# Side chains and fit in a minibinder against an HTH arsR-type domain

The target is an HTH arsR-type domain-containing protein from Actinomycetes.

Target sequence: MSNQDRLPDVADEACCTPLVQEPLSVDATVELARMFKAMGDPVRLRLLSLVASHAGGEACVCDISGSFDLSQPTISHHLKVLRQAGLLDCERRGTWVYYWVIPAALQQLSSILSSADPTADTLVIA

Starting binder sequence: MSPEAIELAERYLARLEQIFDEIVRIIREELEEPMSDDEVREARAGLEAAAVFIAPYDVRRAREAANQ

Predicted structure:
């Protein structure tokens, strides 16, 4: 097959780019730290997971509220923390507000965890 | 969760455990934000859930890229 060069280039060297050996840029470090602080709460992790798994990739605040035994002001507070951390965004559509996970935030987390390369594709196959 | 996602989540969890102490240090020392020992303990206990949150997204993305 003559298409061997059509695989994506590796963004960095796959075997030896652990996060702990090379400091992130100051801006990337701040963004990562904010996201981890926001995810360091069990309720917020459940909210994030619920929104990310919802059909169509968006969840109405009504569906979110129905899945938790918490007051609506408490849920709204947690959603605000996730939004301010750059993990969620929202939009008012008529009577209801809809939330979704910001794809760039997921890509950033994935890059750090997978050493920012397409070996995730290879790992899926294996 | 698929076997591929489980394996990836295990790798992501190991990676998260490696970097966790440095991230807490950055929050407390570089950003100078309060993070109590109880909050650190809860965040550490949540690393598996974070890995389980991220890994299926990456598996789905990788399968979609391989198909088209």
């Amino acid at each position: 097959m003559s298409n061997q060069d059509r695989l994506p280039d590796v963004a960095d060297e796959a075997c030896c780019t652990p996060l702990v050996q090379e400091p992130l840029s100051v801006d990337a470090t701040v963004e990562l730290a904010r996201m981890f602080k926001a995810m360091g709460d069990p309720v917020r992790l459940r909210l994030l997971s619920l929104v990310a798994s919802h059909a169509g990739g968006e969840a109405c605040v009504c569906d979110i509220s129905g899945s938790f035994d918490l007051s609506q002001p408490t849920i709204s507070h947690h959603l605000k923390v996730l939004r301010q951390a750059g993990l969620l965004d929202c939009e008012r559509r008529g009577t209801w507000v809809y939330y979704w996970v910001i794809p760039a935030a997921l890509q950033q987390l994935s890059s750090i965890l997978s050493s920012a390369d397409p070996t995730a594709d290879t790992l899926v196959i294996a | 969760m698929s076997p591929e996602a489980i394996e990836l989540a295990e790798r992501y969890l190991a990676r998260l455990e490696q970097i966790f102490d440095e991230i807490v240090r950055i929050i407390r020392e570089e950003l100078e934000e309060p993070m109590s020992d109880d909050e650190v303990r809860e965040a550490r206990a949540g690393l598996e859930a974070a890995a389980v949150f991220i890994a299926p997204y990456d598996v789905r993305r990788a399968r979609e890229a391989a198909n088209q």

None of these binders has been made or assayed; their structures and binding effects are all predictions.

## 1. L31->E/A62->P

Relative to the starting design, L31->E/A62->P is predicted to give an equivalent binder. On binder helix 1, L31 rests against target V30, and glutamate keeps that contact, plausibly through the nonpolar stem of its side chain. Position 62, on helix 2, has no lasting contact with the target as either alanine or proline.

The binder shifts as a whole, gaining some packing, including its F20 against target F36, while its E33 loses a salt bridge to target K37. Gains and losses may cancel. The starting design remains the current lead.

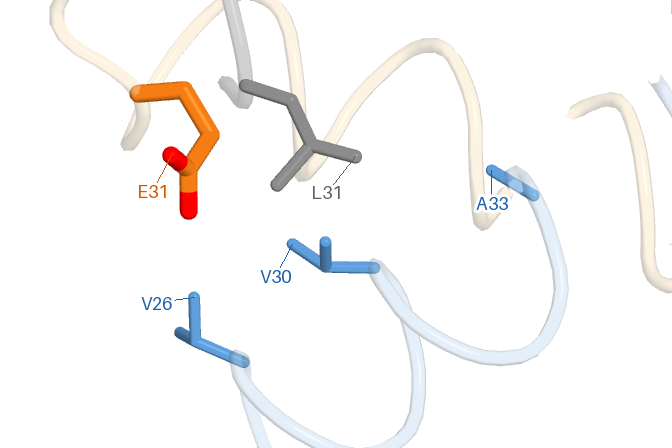
L31->E beside target V26, V30 and A33, with the old side chain gray, the new one orange and target residues blue. In every panel, a dashed line is a polar contact in that particular model; a bond that most other predictions lack is treated as absent in the text.

## 2. F53->D/R61->I

F53->D/R61->I: a worse binder, by prediction. In the current lead, F53 on helix 2 lies against target L48, S49, A52 and L106, whereas binder R61 only grazes target Q107. The mutant cannot be placed reliably on the target, so its contacts are unknown.

Trading an aromatic ring for a short, charged side chain beside leucines is the likelier cause, since aspartate would shed water without gaining a charged partner. The swaps come together, however, so neither can be blamed alone. Both are dropped.

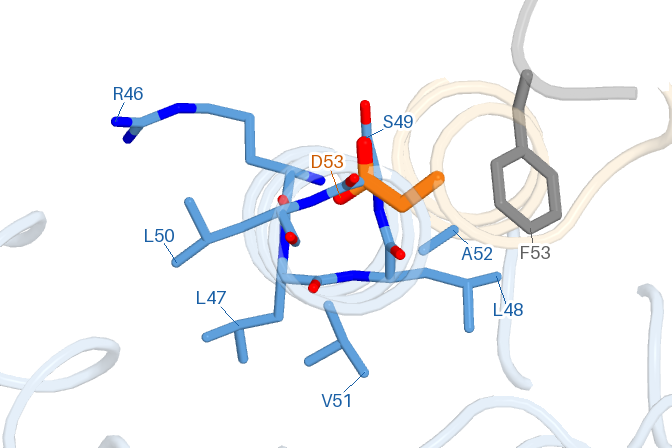
F53->D, with the mutant laid onto the earlier design's pose, near target L48, S49 and A52.

## 3. L47->V

The L47->V mutant's affinity is estimated to be higher than that of the current lead. Leucine at this helix 2 position makes no consistent contact, but valine meets the ring of target F36. A shorter side chain can thus touch more, perhaps because it lets the helices settle differently.

Helix 1 adjusts too: binder I23 and I27 pick up target T29 and binder L31 reaches target V26, although some packing is lost, including binder I23 against target F36. V47 is carried forward.

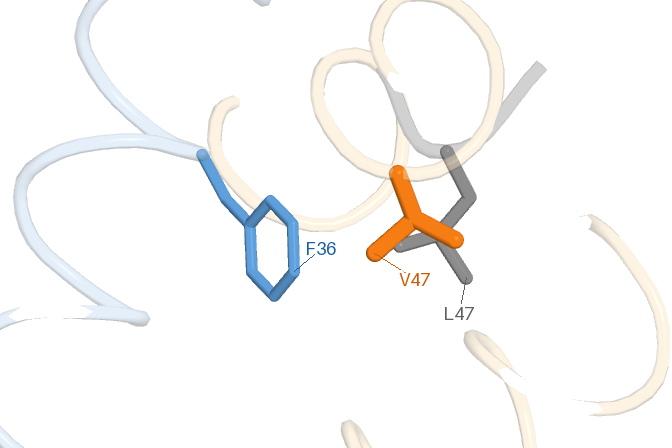
L47->V beside target F36, with the old binder laid onto the new pose.

## 4. E42->Q

With E42->Q present, the binder's modelled hold on the target stays about the same. E42, on helix 2, only brushes target F36, K37 and G40. Glutamine, similar in size but neutral, sits more fully against the last two, and binder R11 gains a salt bridge to target D117. The negative charge appears dispensable in this setting, and the added contacts bring no clear benefit. The lead keeps E42.

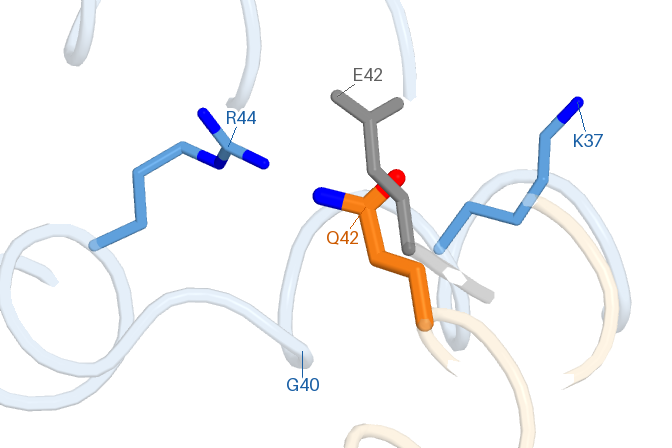
E42->Q with target K37, G40 and R44.

## 5. A43->L

With A43->L, the binder is expected to bind more tightly. Alanine on helix 2 touches target K37, while leucine extends to target A33 and F36. The larger hydrophobic side chain probably covers nonpolar surface that a methyl group cannot reach.

Elsewhere, binder I23 regains target F36 at the expense of target L32, binder I27 leaves target T29, and binder R11 and Y12 engage target D117. L43 joins V47 in the current lead.

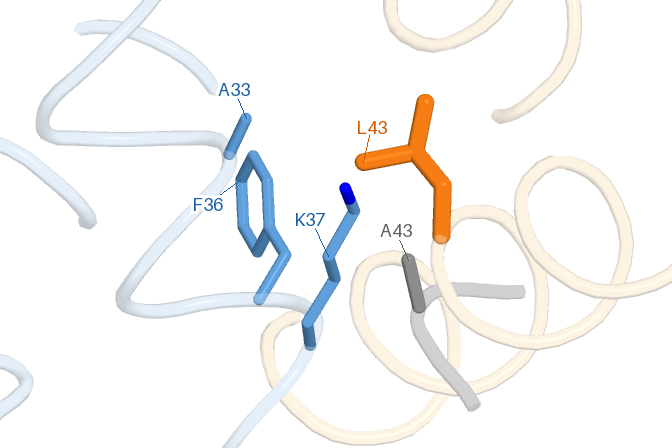
A43->L with target A33, F36 and K37.

## 6. L16->G/V59->F

The L16->G/V59->F pair greatly boosts predicted affinity. In the current lead, neither L16 on helix 1 nor V59 on helix 2 touches the target steadily. Afterwards, G16 just grazes target L113, and F59 still has no regular partner.

The larger changes lie elsewhere. Binder R15 gains packing against target L113 and a hydrogen bond to target S115, and binder I19 meets target F36. The links to target D117 disappear, as does a hydrogen bond from binder R61 to target S110. Removing the leucine may let helix 1 settle closer, but the direct contacts do not explain so large a gain, and neither swap is tested alone. Both are carried forward.

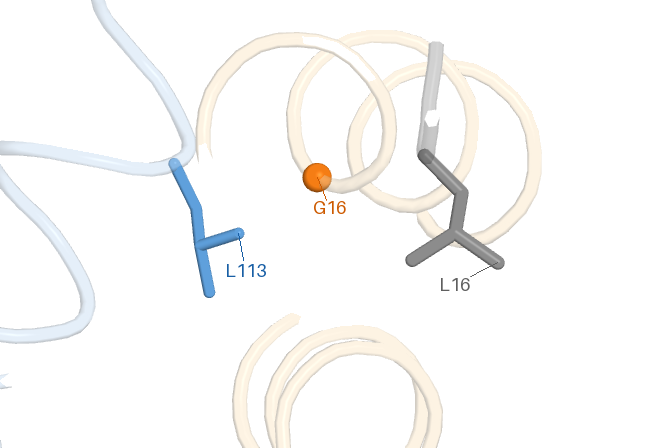
L16->G next to target L113.

## 7. I27->N/G46->W

Relative to the current lead, I27->N/G46->W is computed to make a far poorer binder. On helix 1, I27 leans on target T29, a contact that asparagine gives up. On helix 2, G46 lies just within reach of target F36, M39 and G40; tryptophan presses against target F36, K37 and G40.

Meanwhile, binder L43 loses target A33, and binder A49 loses target M39 and L45. This suggests that the bulky ring props the helices apart, though the loss of isoleucine may also matter. Neither swap is kept.

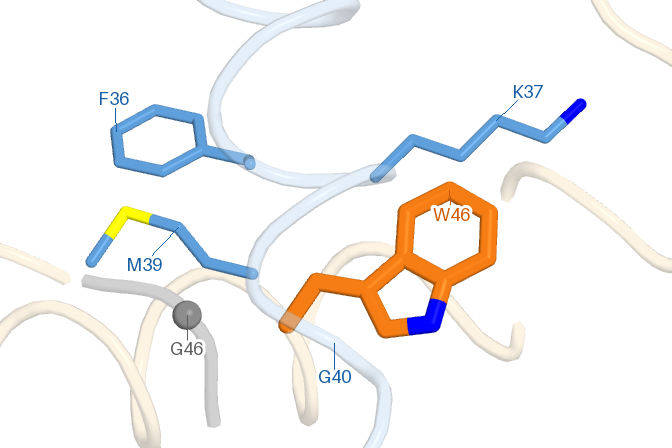
G46->W with target F36, K37, M39 and G40.

## 8. E22->R/Y57->L

E22->R/Y57->L: essentially no change in predicted binding. Position 22 on helix 1 contacts target L24 with either charge, which suggests that the carbon stem is what counts. On helix 2, Y57 lies against target L106, which the smaller leucine hardly reaches. Unless the swaps offset each other, neither that charge nor that ring contributes much. The lead is unchanged.

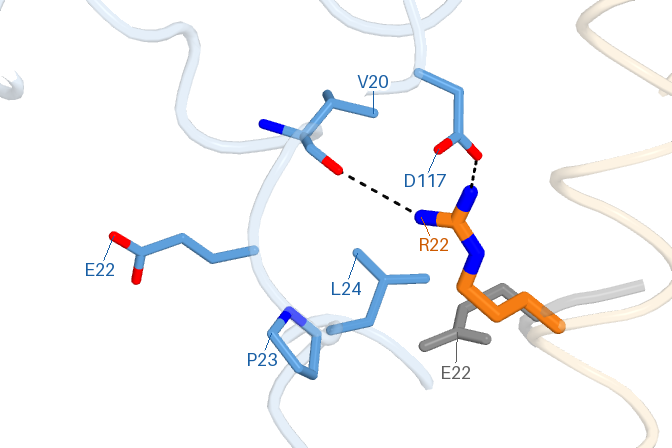
Binder E22->R near target V20, P23, L24 and D117.

## 9. R15->H/L43->Q

The R15->H/L43->Q mutant's affinity is estimated to be lower than that of the current lead. R15 on helix 1 runs along target L113 and A116 and hydrogen-bonds to target S115. Histidine keeps the A116 contact and bonds instead to the backbone of target L113.

At binder position 43, leucine spans target A33, F36 and K37, while polar glutamine retains only A33. Binder E39 also loses its salt bridge to target K37. Reduced hydrophobic cover would fit the lesson of mutant 5, but histidine's share cannot be separated. R15 and L43 stay.

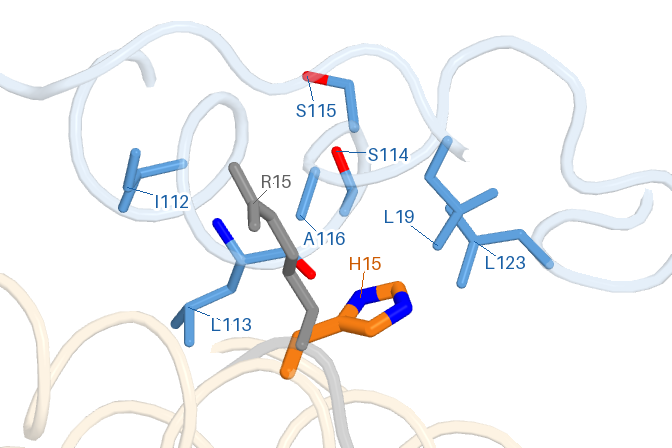
R15->H with target L113, S115 and A116 among its surroundings.

## 10. E10->D

With E10->D in place, the binder's grip is predicted to hold steady. The swap shortens an acidic side chain on helix 1 by one carbon, and neither version makes a persistent contact with the target. With the charge conserved and no contact at stake, there is little to alter. E10 is retained.

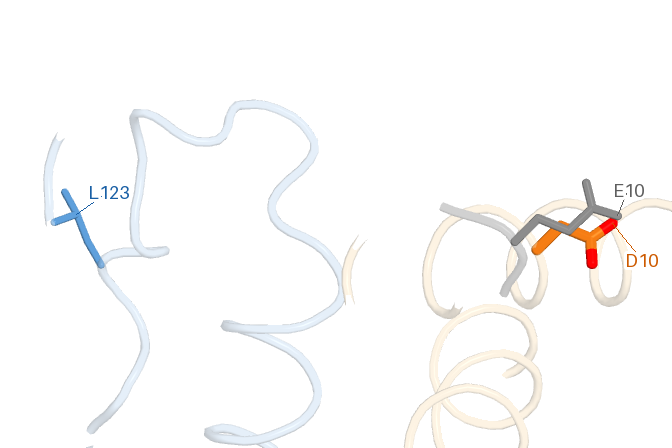
E10->D and target L123.

## 11. R15->F

With R15->F, the binder is expected to bind about as tightly as the current lead. Phenylalanine cannot make arginine's side-chain hydrogen bonds, and the link to target S115 goes. It does preserve the packing against target L113 and A116, and adds target L19 and V20; binder Q18 also reaches target L19. New nonpolar contact may compensate for the missing bond. The swap is not adopted.

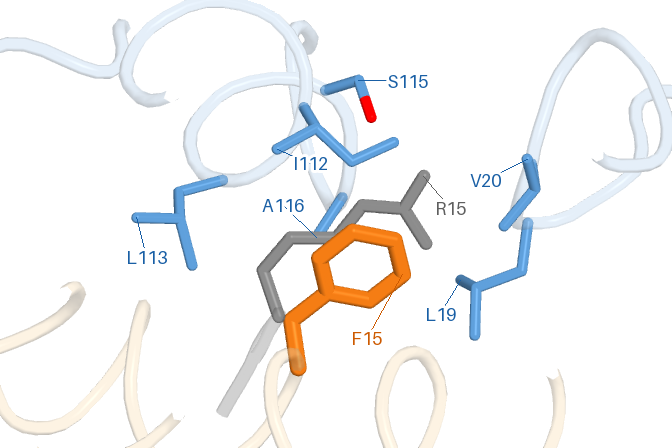
R15->F near target L19, V20, L113 and A116.

## 12. E39->D

The E39->D swap leaves computed affinity roughly intact. Both acids at this helix 2 position form a salt bridge with target K37. Lysine is long and flexible, so it can presumably follow a carboxylate held closer to the binder's backbone. The lead continues with E39.

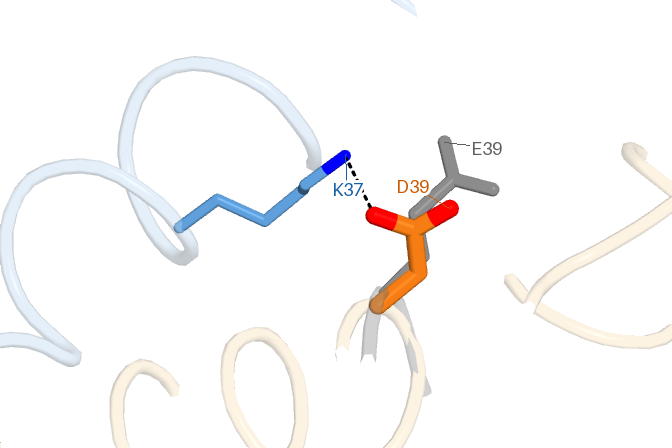
E39->D opposite target K37.

## 13. A51->M

Compared with the current lead, A51->M yields a far poorer binder in the predictions. A51 on helix 2 scarcely touches target L113, and methionine makes fuller contact with it. However, binder I54 loses that same leucine, and binder R15 loses its hydrogen bond to target S115, although binder D58 gains one to target S114. The long side chain probably crowds a closely fitted region. A51 stays.

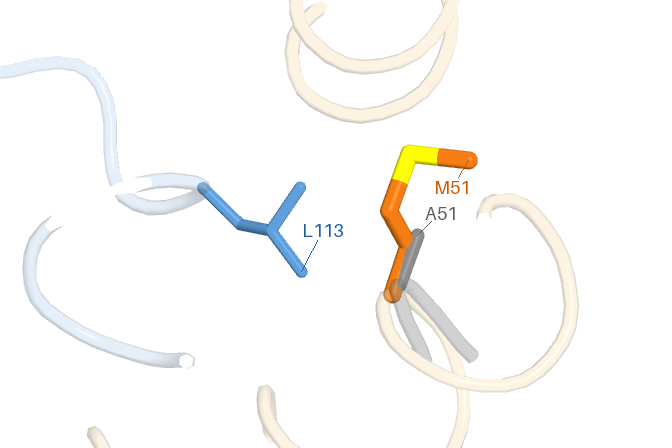
A51->M beside target L113.

## 14. L31->M/A45->L

L31->M/A45->L: little change in modelled binding. On helix 1, methionine keeps leucine's contact with target V26 and adds target V30. On helix 2, position 45 touches only target G40 as either alanine or leucine, so the extra bulk finds no new partner. Both sites seem tolerant, as might be expected at the rim of an interface. Neither swap is carried forward.

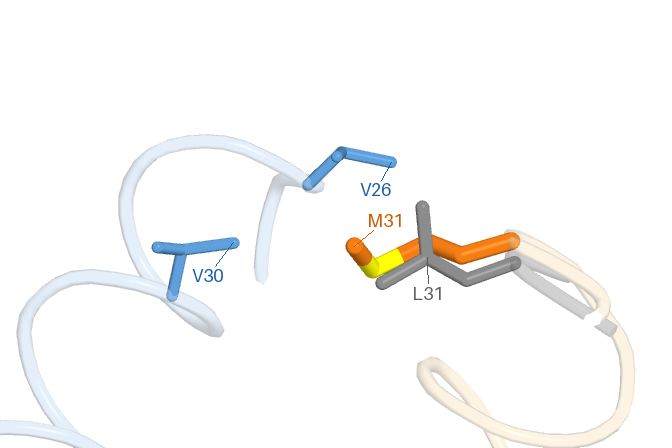
L31->M with target V26 and V30.

## 15. A51->F

The A51->F mutant's affinity is estimated to be far below that of the current lead. The ring rests on target L113, which alanine only skims, and binder Y57 gains contact with target S110. These contacts alone do not explain the drop. Taken with the methionine mutant, though, the result suggests that position 51 lacks room for a large side chain, whether flexible or rigid. Alanine is retained.

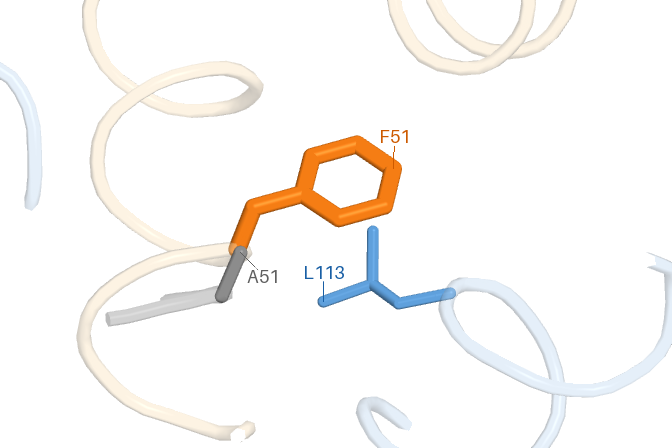
A51->F beside target L113.

## 16. Y57->W

Given Y57->W, the binder's hold is expected to stay much the same. Tyrosine and tryptophan on helix 2 both lie against target L106, and the larger ring reaches nothing new. Since leucine is also tolerated in mutant 8, this site appears fairly indifferent to the shape of its hydrophobic side chain. The lead keeps Y57.

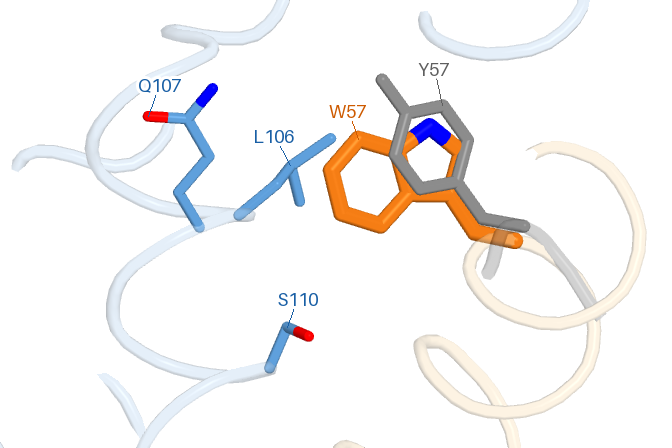
Y57->W with target L106, Q107 and S110.

## 17. R15->W

With R15->W, the binder is predicted to bind about as tightly as before. Tryptophan preserves arginine's packing against target L113 and A116 and a hydrogen bond to target S115, and adds a bond to the backbone of target I112. An extra hydrogen bond need not help, since it may simply replace one to water. R15 remains.

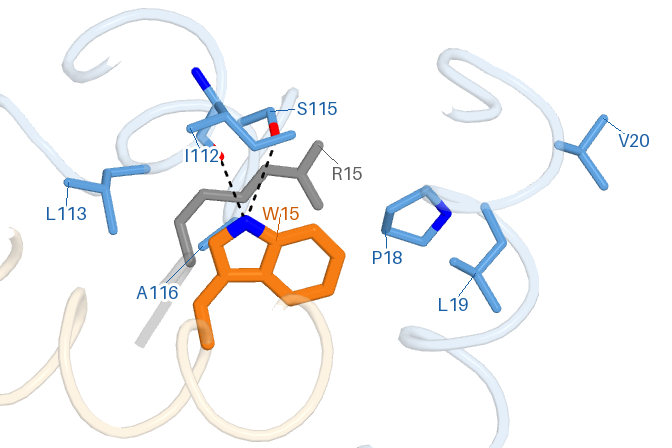
R15->W near target I112, L113, S115 and A116.

## What this target wants from a binder

The best design overall is mutant 6, which carries L16->G/A43->L/L47->V/V59->F. It is predicted to bind far better than the starting design, and its interface is modelled with confidence.

Final binder sequence: MSPEAIELAERYLARGEQIFDEIVRIIREELEEPMSDDEVRELRAGVEAAAVFIAPYDFRRAREAANQ

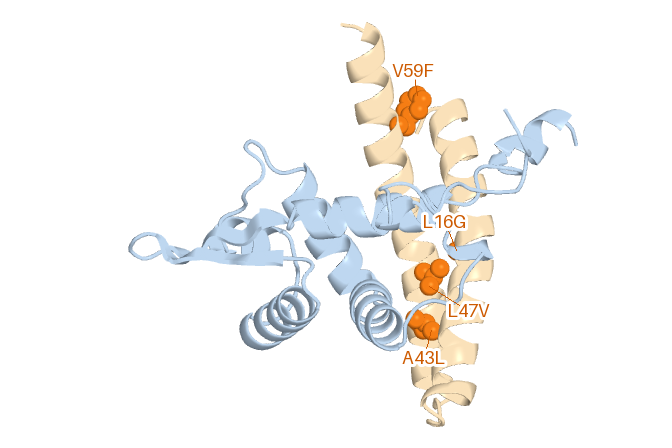
The final complex, with the target pale blue, the binder pale orange and side chains that differ from the start as orange spheres.

The predictions favor a hydrophobic face built from both binder helices. Binder I19, I23, L43, V47 and A50 surround target F36, and single swaps support leucine over alanine at 43 and valine over leucine at 47. Further along, binder F53 covers target M39, L45, L48, S49 and A52, while binder I54 meets target L106, L109, S110 and L113.

Around this core, the predictions allow more variety. Binder position 15 accepts arginine, phenylalanine or tryptophan, all large enough to lie against target L113 and A116. Either acid at binder position 39 pairs with target K37, and binder positions 22, 31, 45 and 57 tolerate the alternatives tried. Binder G16 and F59 are favored as a pair, with their separate roles unresolved.

Most clearly, the predictions disfavor bulk at binder position 51, where alanine is preferred. On the less direct evidence of double swaps, they also favor keeping glycine at 46 and avoiding polar or charged replacements for binder I27, L43 and F53.